Nanobody substitutions against a Phreatobacter DUF6894 domain

The starting design is a 124-residue nanobody whose three CDR loops lie across a helix and neighbouring strands of a DUF6894 domain-containing protein from Phreatobacter. Every structure and binding outcome here is a computed prediction, and none is measured.

Target: MASYLFDLDEDGSSLPAEQSLDFPTSQAACSEAVRALSEMMAETLLSNGHSRYLCITVRNGVGAAIFRASLKYDAQTLCSGTRPEPE

Starting design: QVQLQESGGGLVQAGGSLKLSCTASGLTSRYYTLGWFRQIARKKREFVASIISFLGSTNYLDSVKGRFIISRDDAKNTLYLQMNSLKPEDTAVYYCAARDRYSRSTEAEDYDYWGQGTQVTVSS

Predicted structure:
């Protein structure tokens, strides 16, 4: 078991971790970061507009970044014609 | 069923410290959000701090940053707010709140579950 920190960045807003989490390996910690990223992105897309950026940085027990993963979502309505964008 | 119960409020002199607790049960998401809000009579509830479960990522109102510390004890399902260097303007009813999913929002309307509130009074 070793301790890891998970720093979150959403659309440029940094949310640094203040508590560590224990994992048996660094691979387990990095897999958790990917799972968290996927679940958080899904929730963010349900509540926000056309673009999202979410990034998780994993740091080890001495504070060194060992892994970073991000998802970027961009959506564009491709309406032709003269009517307003539906809400 | 999600249930939140605050405790730890009271009367304290300016410059003093107080620690609020909130027991939380019934949350099912892996990455749920817990927060503290405060309300002065007839005003809207003001965001104070939040923490994302499991990851421990936090957010603070600028005016309390450095004075207040949000934390969580996973073994006890308990959220804490350590309030240091208290000022009379911190006097309010403090509410524990939850959203059973990830949220970065500081808006009270984005939190689904609420405790009953605990009074904090800071005398000058």
């Amino acid at each position: 078991m070793a301790s890891y920190l998970f720093d979150l960045d959403e659309d440029g807003s940094s949310l640094p971790a203040e508590q560590s989490l224990d994992f048996p390996t660094s691979q387990a910690a990095c897999s958790e970061a990917v799972r968290a990223l996927s679940e958080m992105m899904a929730e963010t897309l349900l509540s926000n507009g056309h673009s999202r950026y979410l990034c998780i940085t994993v740091r080890n027990g001495v504070g060194a970044a060992i892994f970073r993963a991000s998802l970027k979502y961009d959506a564009q309505t491709l309406c032709s014609g003269t009517r307003p964008e539906p809400e | 069923q999600v249930q939140l119960q605050e405790s730890g409020g009271g009367l304290v002199q300016a410059g003093g410290s107080l620690k609020l607790s909130c027991t939380a049960s019934g949350l099912t998401s892996r990455y749920y959000t817990l927060g503290w809000f405060r309300q002065i009579a007839r005003k809207k509830r003001e965001f104070v701090a939040s923490i994302i479960s499991f990851l421990g990522s936090t957010n603070y109102l600028d005016s309390v940053k450095g004075r207040f510390i949000i934390s969580r004890d996973d073994a006890k399902n308990t959220l804490y707010l350590q309030m240091n260097s208290l000022k009379p303007e911190d006097t309010a009813v403090y509410y524990c709140a939850a959203r059973d999913r990830y949220s970065r929002s500081t808006e009270a309307e984005d939190y689904d579950y609420w405790g009953q509130g605990t009074q904090v009074t800071v005398s000058s």

Numbering runs sequentially along each chain, without an antibody scheme. In CDR1, Arg30 and Tyr31 meet the target helix around Glu32. In CDR2, Phe54 and Leu55 cover the target's Phe6, Leu21, Phe23 and Met40. In CDR3, Arg101, Tyr102 and Arg104 reach the target's Glu43 and Glu10. Each candidate carries substitutions in the nanobody and is compared with the incumbent, the best design so far.

Q: Leu55 packs against target Phe6 and Met40, while Ala108 makes no steady contact. How does L55D + A108P affect recognition of the target?

A: Predicted recognition suffers badly, and no reliable pose emerges. Burying a charge among nonpolar side chains is a likely cost, though the two substitutions are not separated.

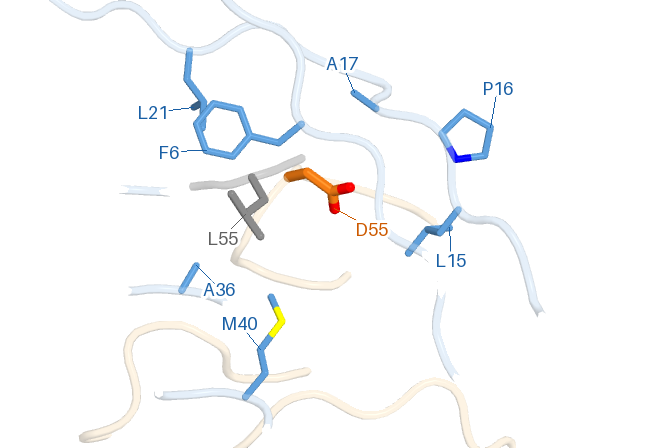
L55D near target Phe6, Leu21 and Met40, with the old side chain gray, the new one orange and target residues blue. Each close-up shows one of several predicted models, with close polar atoms joined by dashes; the text follows the consensus of the predictions, so the two can differ.

Q: Glu107 in CDR3 has no lasting target contact. Is E107D better, worse or the same for binding?

A: About the same, by prediction. Asp107 also stays clear of the target, so shortening this acid probably matters little. The start remains the incumbent.

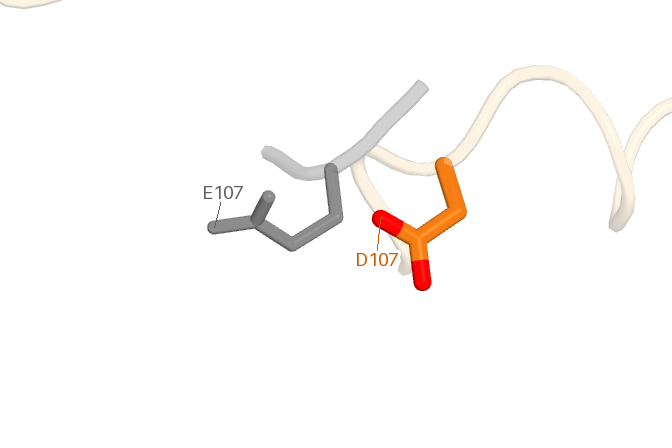
E107D, with no target residue close enough to draw.

Q: Phe54 rests on target Leu21, Phe23 and Glu32, and Arg101 forms a salt bridge with target Glu43. Would F54Y + R101H be an upgrade?

A: No, it is computed to be a wash and is not kept. Tyr54 loses Phe23, His101 hydrogen-bonds to Glu43, and CDR2 gains hydrogen bonds to the target backbone. Gains and losses may cancel.

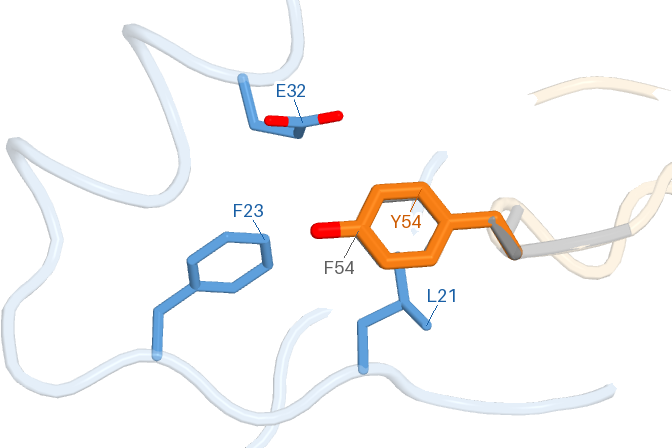
F54Y beside target Leu21, Phe23 and Glu32.

Q: Ile52 grazes target Met40, and Leu55 lies on target Phe6 and Met40. Does I52N + L55F improve binding?

A: Yes, in the prediction, and it becomes the incumbent. Phe55 extends its packing to target Leu8 and Ile56 and makes a backbone hydrogen bond with target Glu18. Asn52 only brushes target Gln19, to which the binder's Ser53 and Phe54 gain backbone hydrogen bonds. Fuller nonpolar coverage may help, but the credit belongs to the pair.

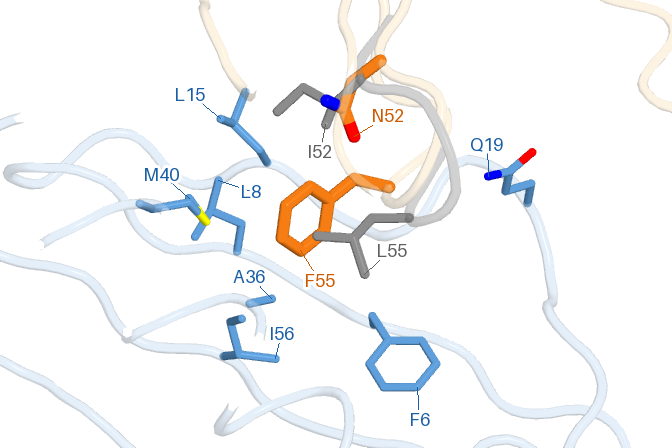
I52N + L55F among target Phe6, Leu8, Gln19, Met40 and Ile56.

Q: Phe55 covers target Phe6, Leu8, Met40 and Ile56, while Thr58 lightly touches target Glu18. What does F55L + T58P do to recognition?

A: Modelled recognition suffers. Pro58 packs on Glu18, but Leu55 retains only Leu8 among those nonpolar partners. Either the lost packing or the proline's constraint on the loop could be responsible.

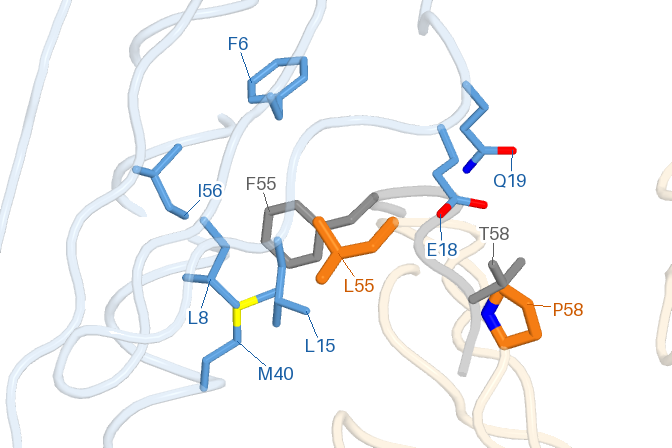
F55L + T58P near target Phe6, Leu8, Glu18 and Met40.

Q: Phe54 packs on target Phe6, Leu21 and Glu32. Tyr102 lies on target Leu8 and Met40 and hydrogen-bonds to target Glu10. Is F54W + Y102F better, worse or the same?

A: Far worse, as computed, with no dependable pose. Tryptophan may crowd its site, and phenylalanine lacks the hydroxyl for Glu10. Either could contribute.

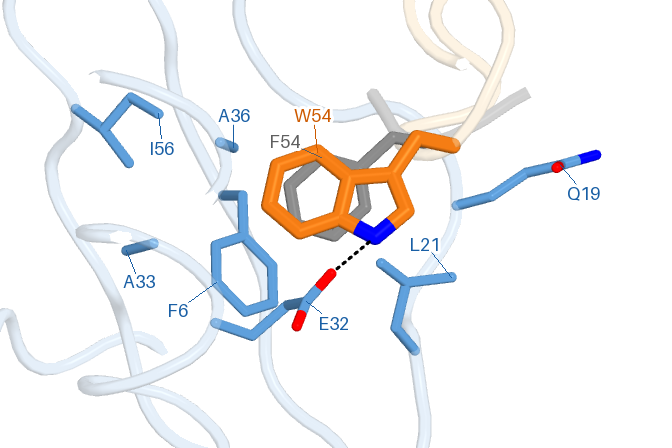
F54W near target Phe6, Leu21, Glu32 and Ala36.

Q: Asn52 brushes target Gln19, and Phe55 sits in the nonpolar patch around target Phe6. Would swapping in N52L + F55L be an upgrade?

A: No, a predicted downgrade. The pose shifts, Leu52 skims target Met40, and Leu55 packs on target Ala36 and Ile56. The backbone hydrogen bonds to Gln19 disappear. This nearly restores the starting residues, which plausibly undoes the earlier gain.

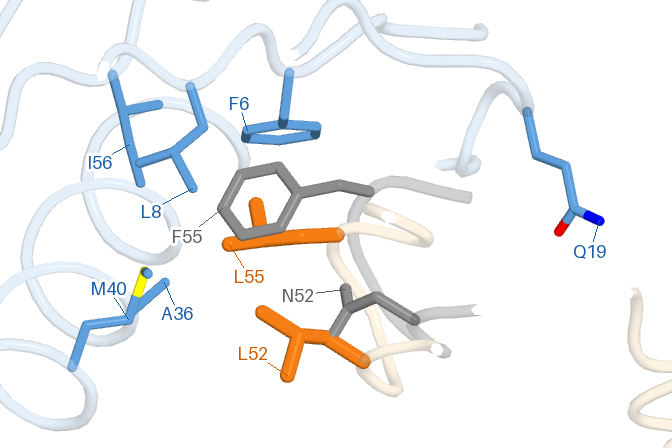
N52L + F55L among target Phe6, Gln19, Ala36, Met40 and Ile56.

Q: Tyr31 hydrogen-bonds to target Glu32 and the backbone of target Ala36, while Phe55 covers the nonpolar patch. Does Y31L + F55E improve binding?

A: No, predicted binding is worse, and the pose is uncertain. Leucine cannot make the tyrosine's side-chain hydrogen bonds, and glutamate brings charge to a greasy surface, so both are suspects.

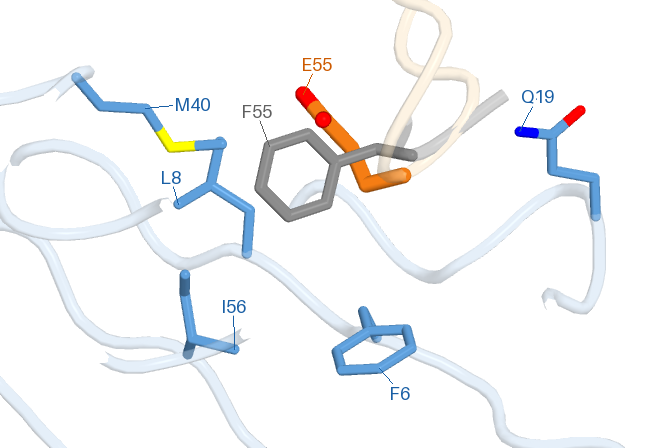
F55E near target Phe6, Leu8, Met40 and Ile56.

Q: Arg104 leans on target Leu15. How does R104Y affect recognition?

A: Computed recognition falls sharply, leaving no trustworthy pose. That modest contact does not explain so large a loss. A flexible, positive side chain may suit the surroundings of target Glu10 better than a rigid ring.

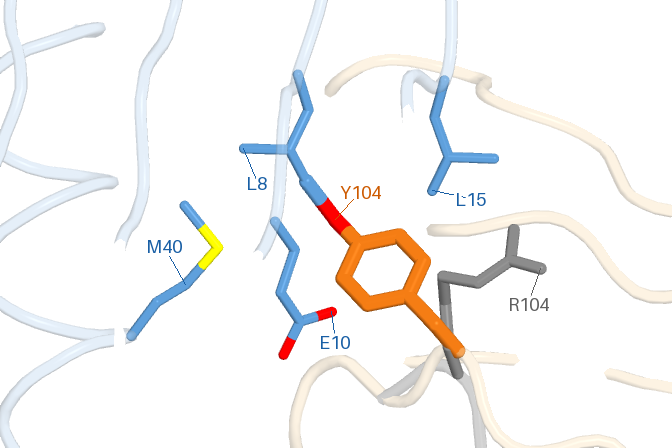
R104Y near target Leu8, Glu10, Leu15 and Met40.

Q: Tyr31 hydrogen-bonds to target Glu32 and Ala36, and Tyr102 to target Glu10. Is Y31F + Y102F better, worse or the same?

A: Far worse in the model, which finds no convincing pose. Only the hydroxyls are removed, suggesting that at least one of them is important.

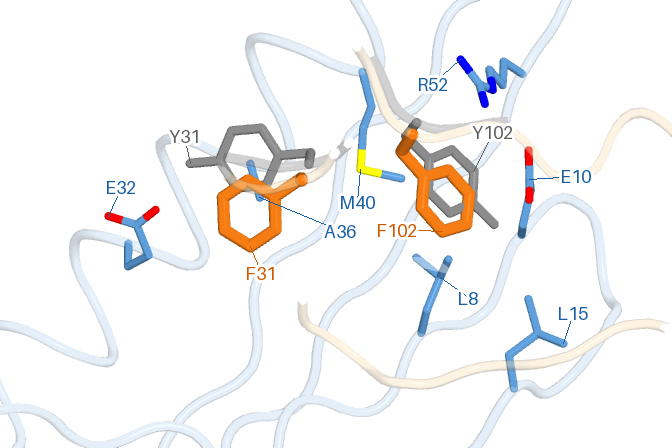
Y31F + Y102F laid onto the incumbent's pose, near target Leu8, Glu10, Glu32, Ala36 and Met40.

Q: Phe55 packs against target Phe6, Leu8, Met40 and Ile56. Would F55Y be an upgrade?

A: No, a large predicted downgrade, without a settled pose. Here a single added hydroxyl is enough, probably because the nonpolar patch offers it neither room nor a partner.

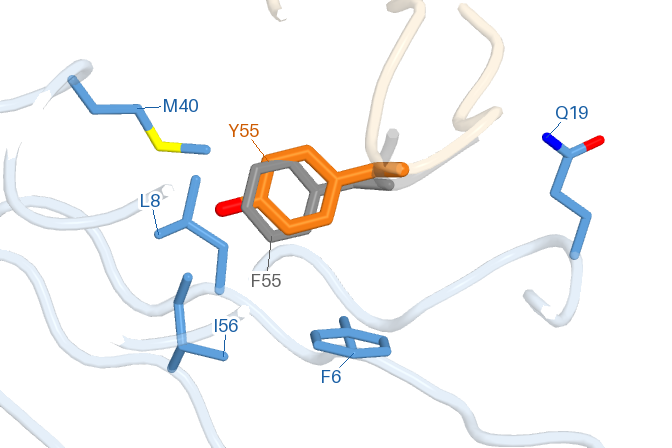
F55Y near target Phe6, Leu8, Met40 and Ile56.

Q: Phe55 occupies that same patch, and Ala108 has no steady target contact. Does F55P + A108P improve binding?

A: Yes, by prediction, and this is the new incumbent. Pro55 only grazes target Phe6, Gln19, Leu21 and Met40, and Pro108 stays off the interface. The binder's Phe54 now reaches Met40, and its Gly56 takes over backbone hydrogen bonding to Gln19. The prolines may hold the loops in a useful shape, though neither is tested alone. Since the first candidate also carried A108P, its loss now points more toward Asp55.

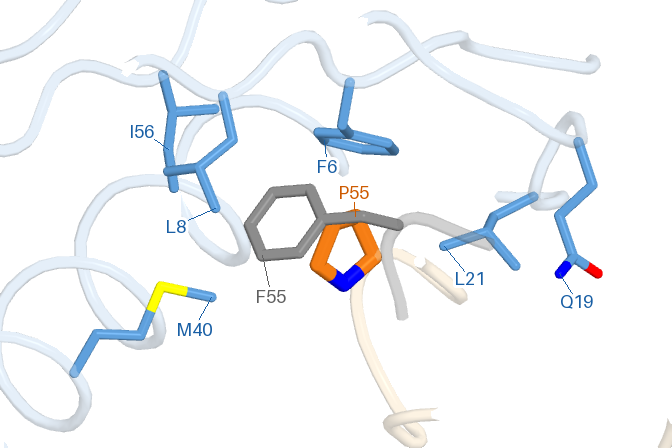
F55P near target Phe6, Gln19, Leu21 and Met40.

Q: Tyr31 lies along the target helix from Glu32 to Glu39, hydrogen-bonding to Glu32, and Ser57 just reaches target Glu18. What is the effect of Y31R + S57T on recognition?

A: Predicted recognition suffers greatly, even though Arg31 forms salt bridges with Glu32 and Glu39. Thr57 skims target Leu15, and the binder loses its Phe54 contact with Met40 and its Gly56 bond to Gln19. Exposed charge pairs may not make up for a disturbed fit, whichever substitution causes it.

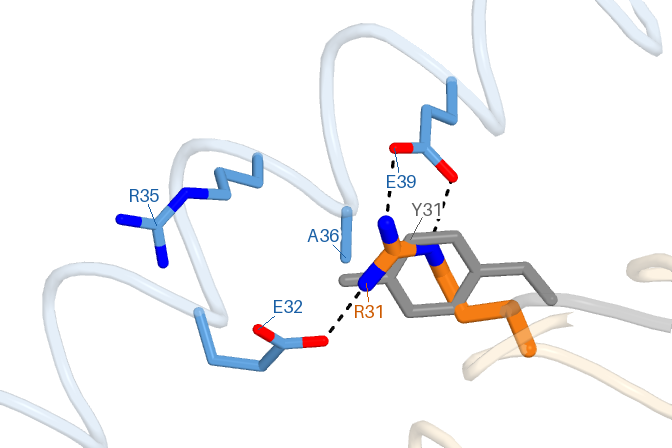
Y31R beside target Glu32, Arg35, Ala36 and Glu39.

Q: Pro55 lightly touches target Phe6, Gln19, Leu21 and Met40, and the binder's Gly56 makes a backbone hydrogen bond with Gln19. Is P55H + G56T better, worse or the same?

A: Much worse, as modelled, with no reliable pose. Histidine brings polarity to the patch, and threonine may resist a backbone shape that glycine allows.

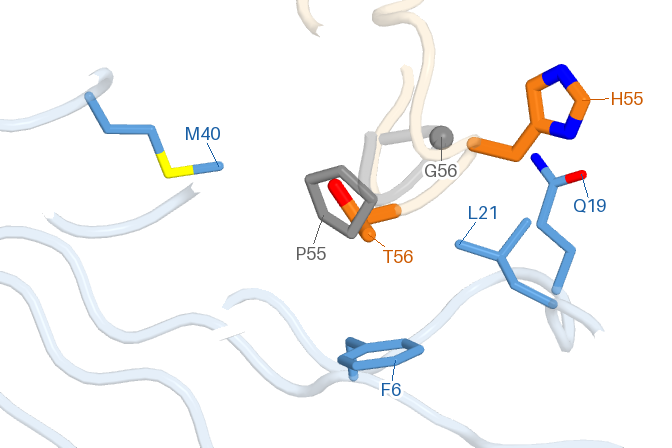
P55H + G56T laid onto the incumbent's pose, near target Phe6, Gln19, Leu21 and Met40.

Q: Ser57 makes only glancing contact with target Glu18. Would S57N be an upgrade?

A: Yes, a predicted upgrade, and it becomes the incumbent. Asn57 hydrogen-bonds to Glu18 and the backbone of target Pro16. Its longer, neutral amide seems to span the gap to this loop. The gain comes despite Arg104 losing a salt bridge with target Glu10.

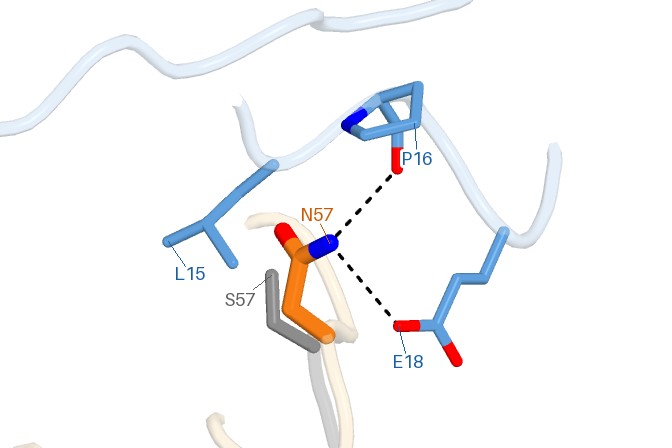
S57N beside target Leu15, Pro16 and Glu18.

Q: The binder's Gly56 holds target Gln19 through a backbone hydrogen bond. Does G56E improve binding?

A: No, computed binding is far worse. Glu56 packs on and hydrogen-bonds to Gln19, but Asn57 loses both its hydrogen bonds, and Tyr31 loses its bond to target Ala36. Adding a side chain here probably displaces the loop.

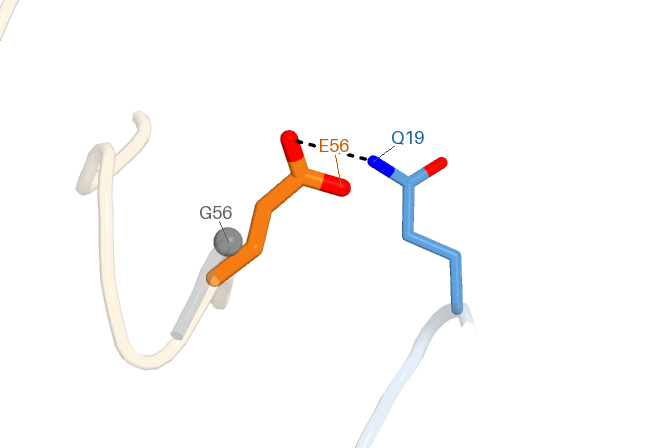
G56E beside target Gln19.

Q: Asn57 hydrogen-bonds to target Pro16 and Glu18. How does N57E affect recognition?

A: Expected recognition drops steeply. Glu57 loses those bonds and sits close to the like-charged Glu18, so repulsion is a likely cause. Tyr102 also lets go of target Glu10, although Arg104 regains its salt bridge there.

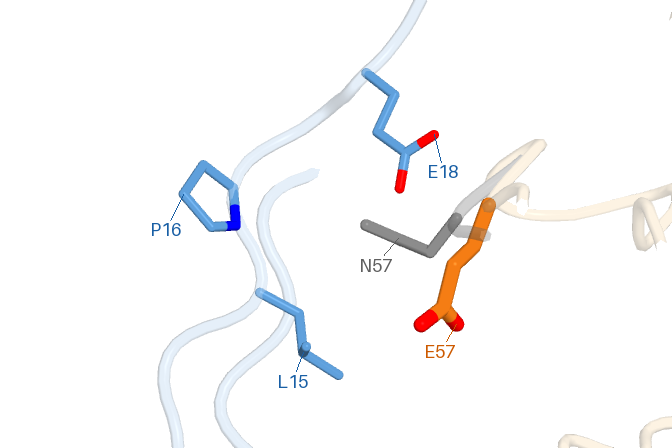
N57E beside target Leu15, Pro16 and Glu18.

Q: Arg99 in CDR3 forms a salt bridge with target Glu43. Is R99K better, worse or the same?

A: Essentially the same in the prediction, so the incumbent stays. Lys99 hardly reaches Glu43. The bridge may be dispensable because Arg101 also pairs with that glutamate.

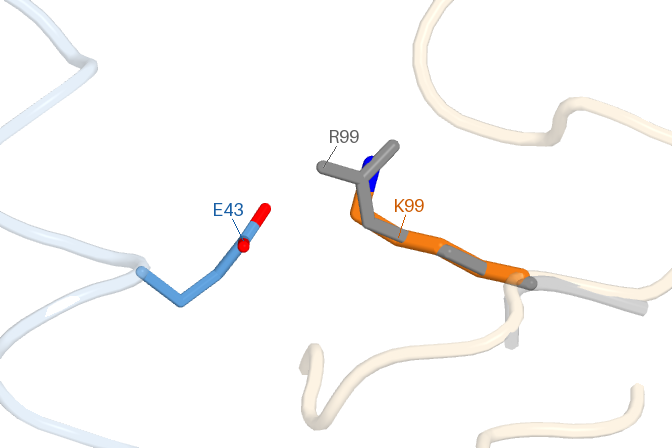
R99K beside target Glu43.

The best design overall carries I52N + L55P + S57N + A108P. It is predicted to bind far better than the start, with moderate confidence in the modelled interface.

Final design: QVQLQESGGGLVQAGGSLKLSCTASGLTSRYYTLGWFRQIARKKREFVASINSFPGNTNYLDSVKGRFIISRDDAKNTLYLQMNSLKPEDTAVYYCAARDRYSRSTEPEDYDYWGQGTQVTVSS

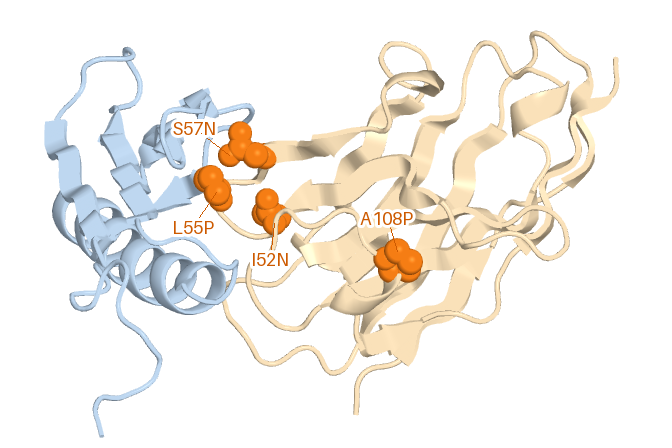
The whole final complex, with the target pale blue, the binder pale orange and side chains that differ from the start as orange spheres.

The predictions favor nonpolar cover for the target's Phe6, Leu21 and Met40, supplied mainly by the binder's Phe54. Position 55 should be nonpolar but need not be large: phenylalanine and proline each appear in an improved design, whereas every candidate with a polar or charged residue there falls behind. Against the target loop from Pro16 to Gln19, they favor glycine at binder position 56 and a neutral hydrogen-bonding asparagine at 57, with acids avoided at both.

On either side, the predictions favor keeping Tyr31 against the target helix and Tyr102 beside target Glu10, though these tyrosines are only ever changed alongside another residue. Arginine is preferred to tyrosine at binder position 104, while the contacts with target Glu43 appear more forgiving. Extra salt bridges alone are no promise of better predicted binding, especially when they come at the expense of CDR2's packing and hydrogen bonds.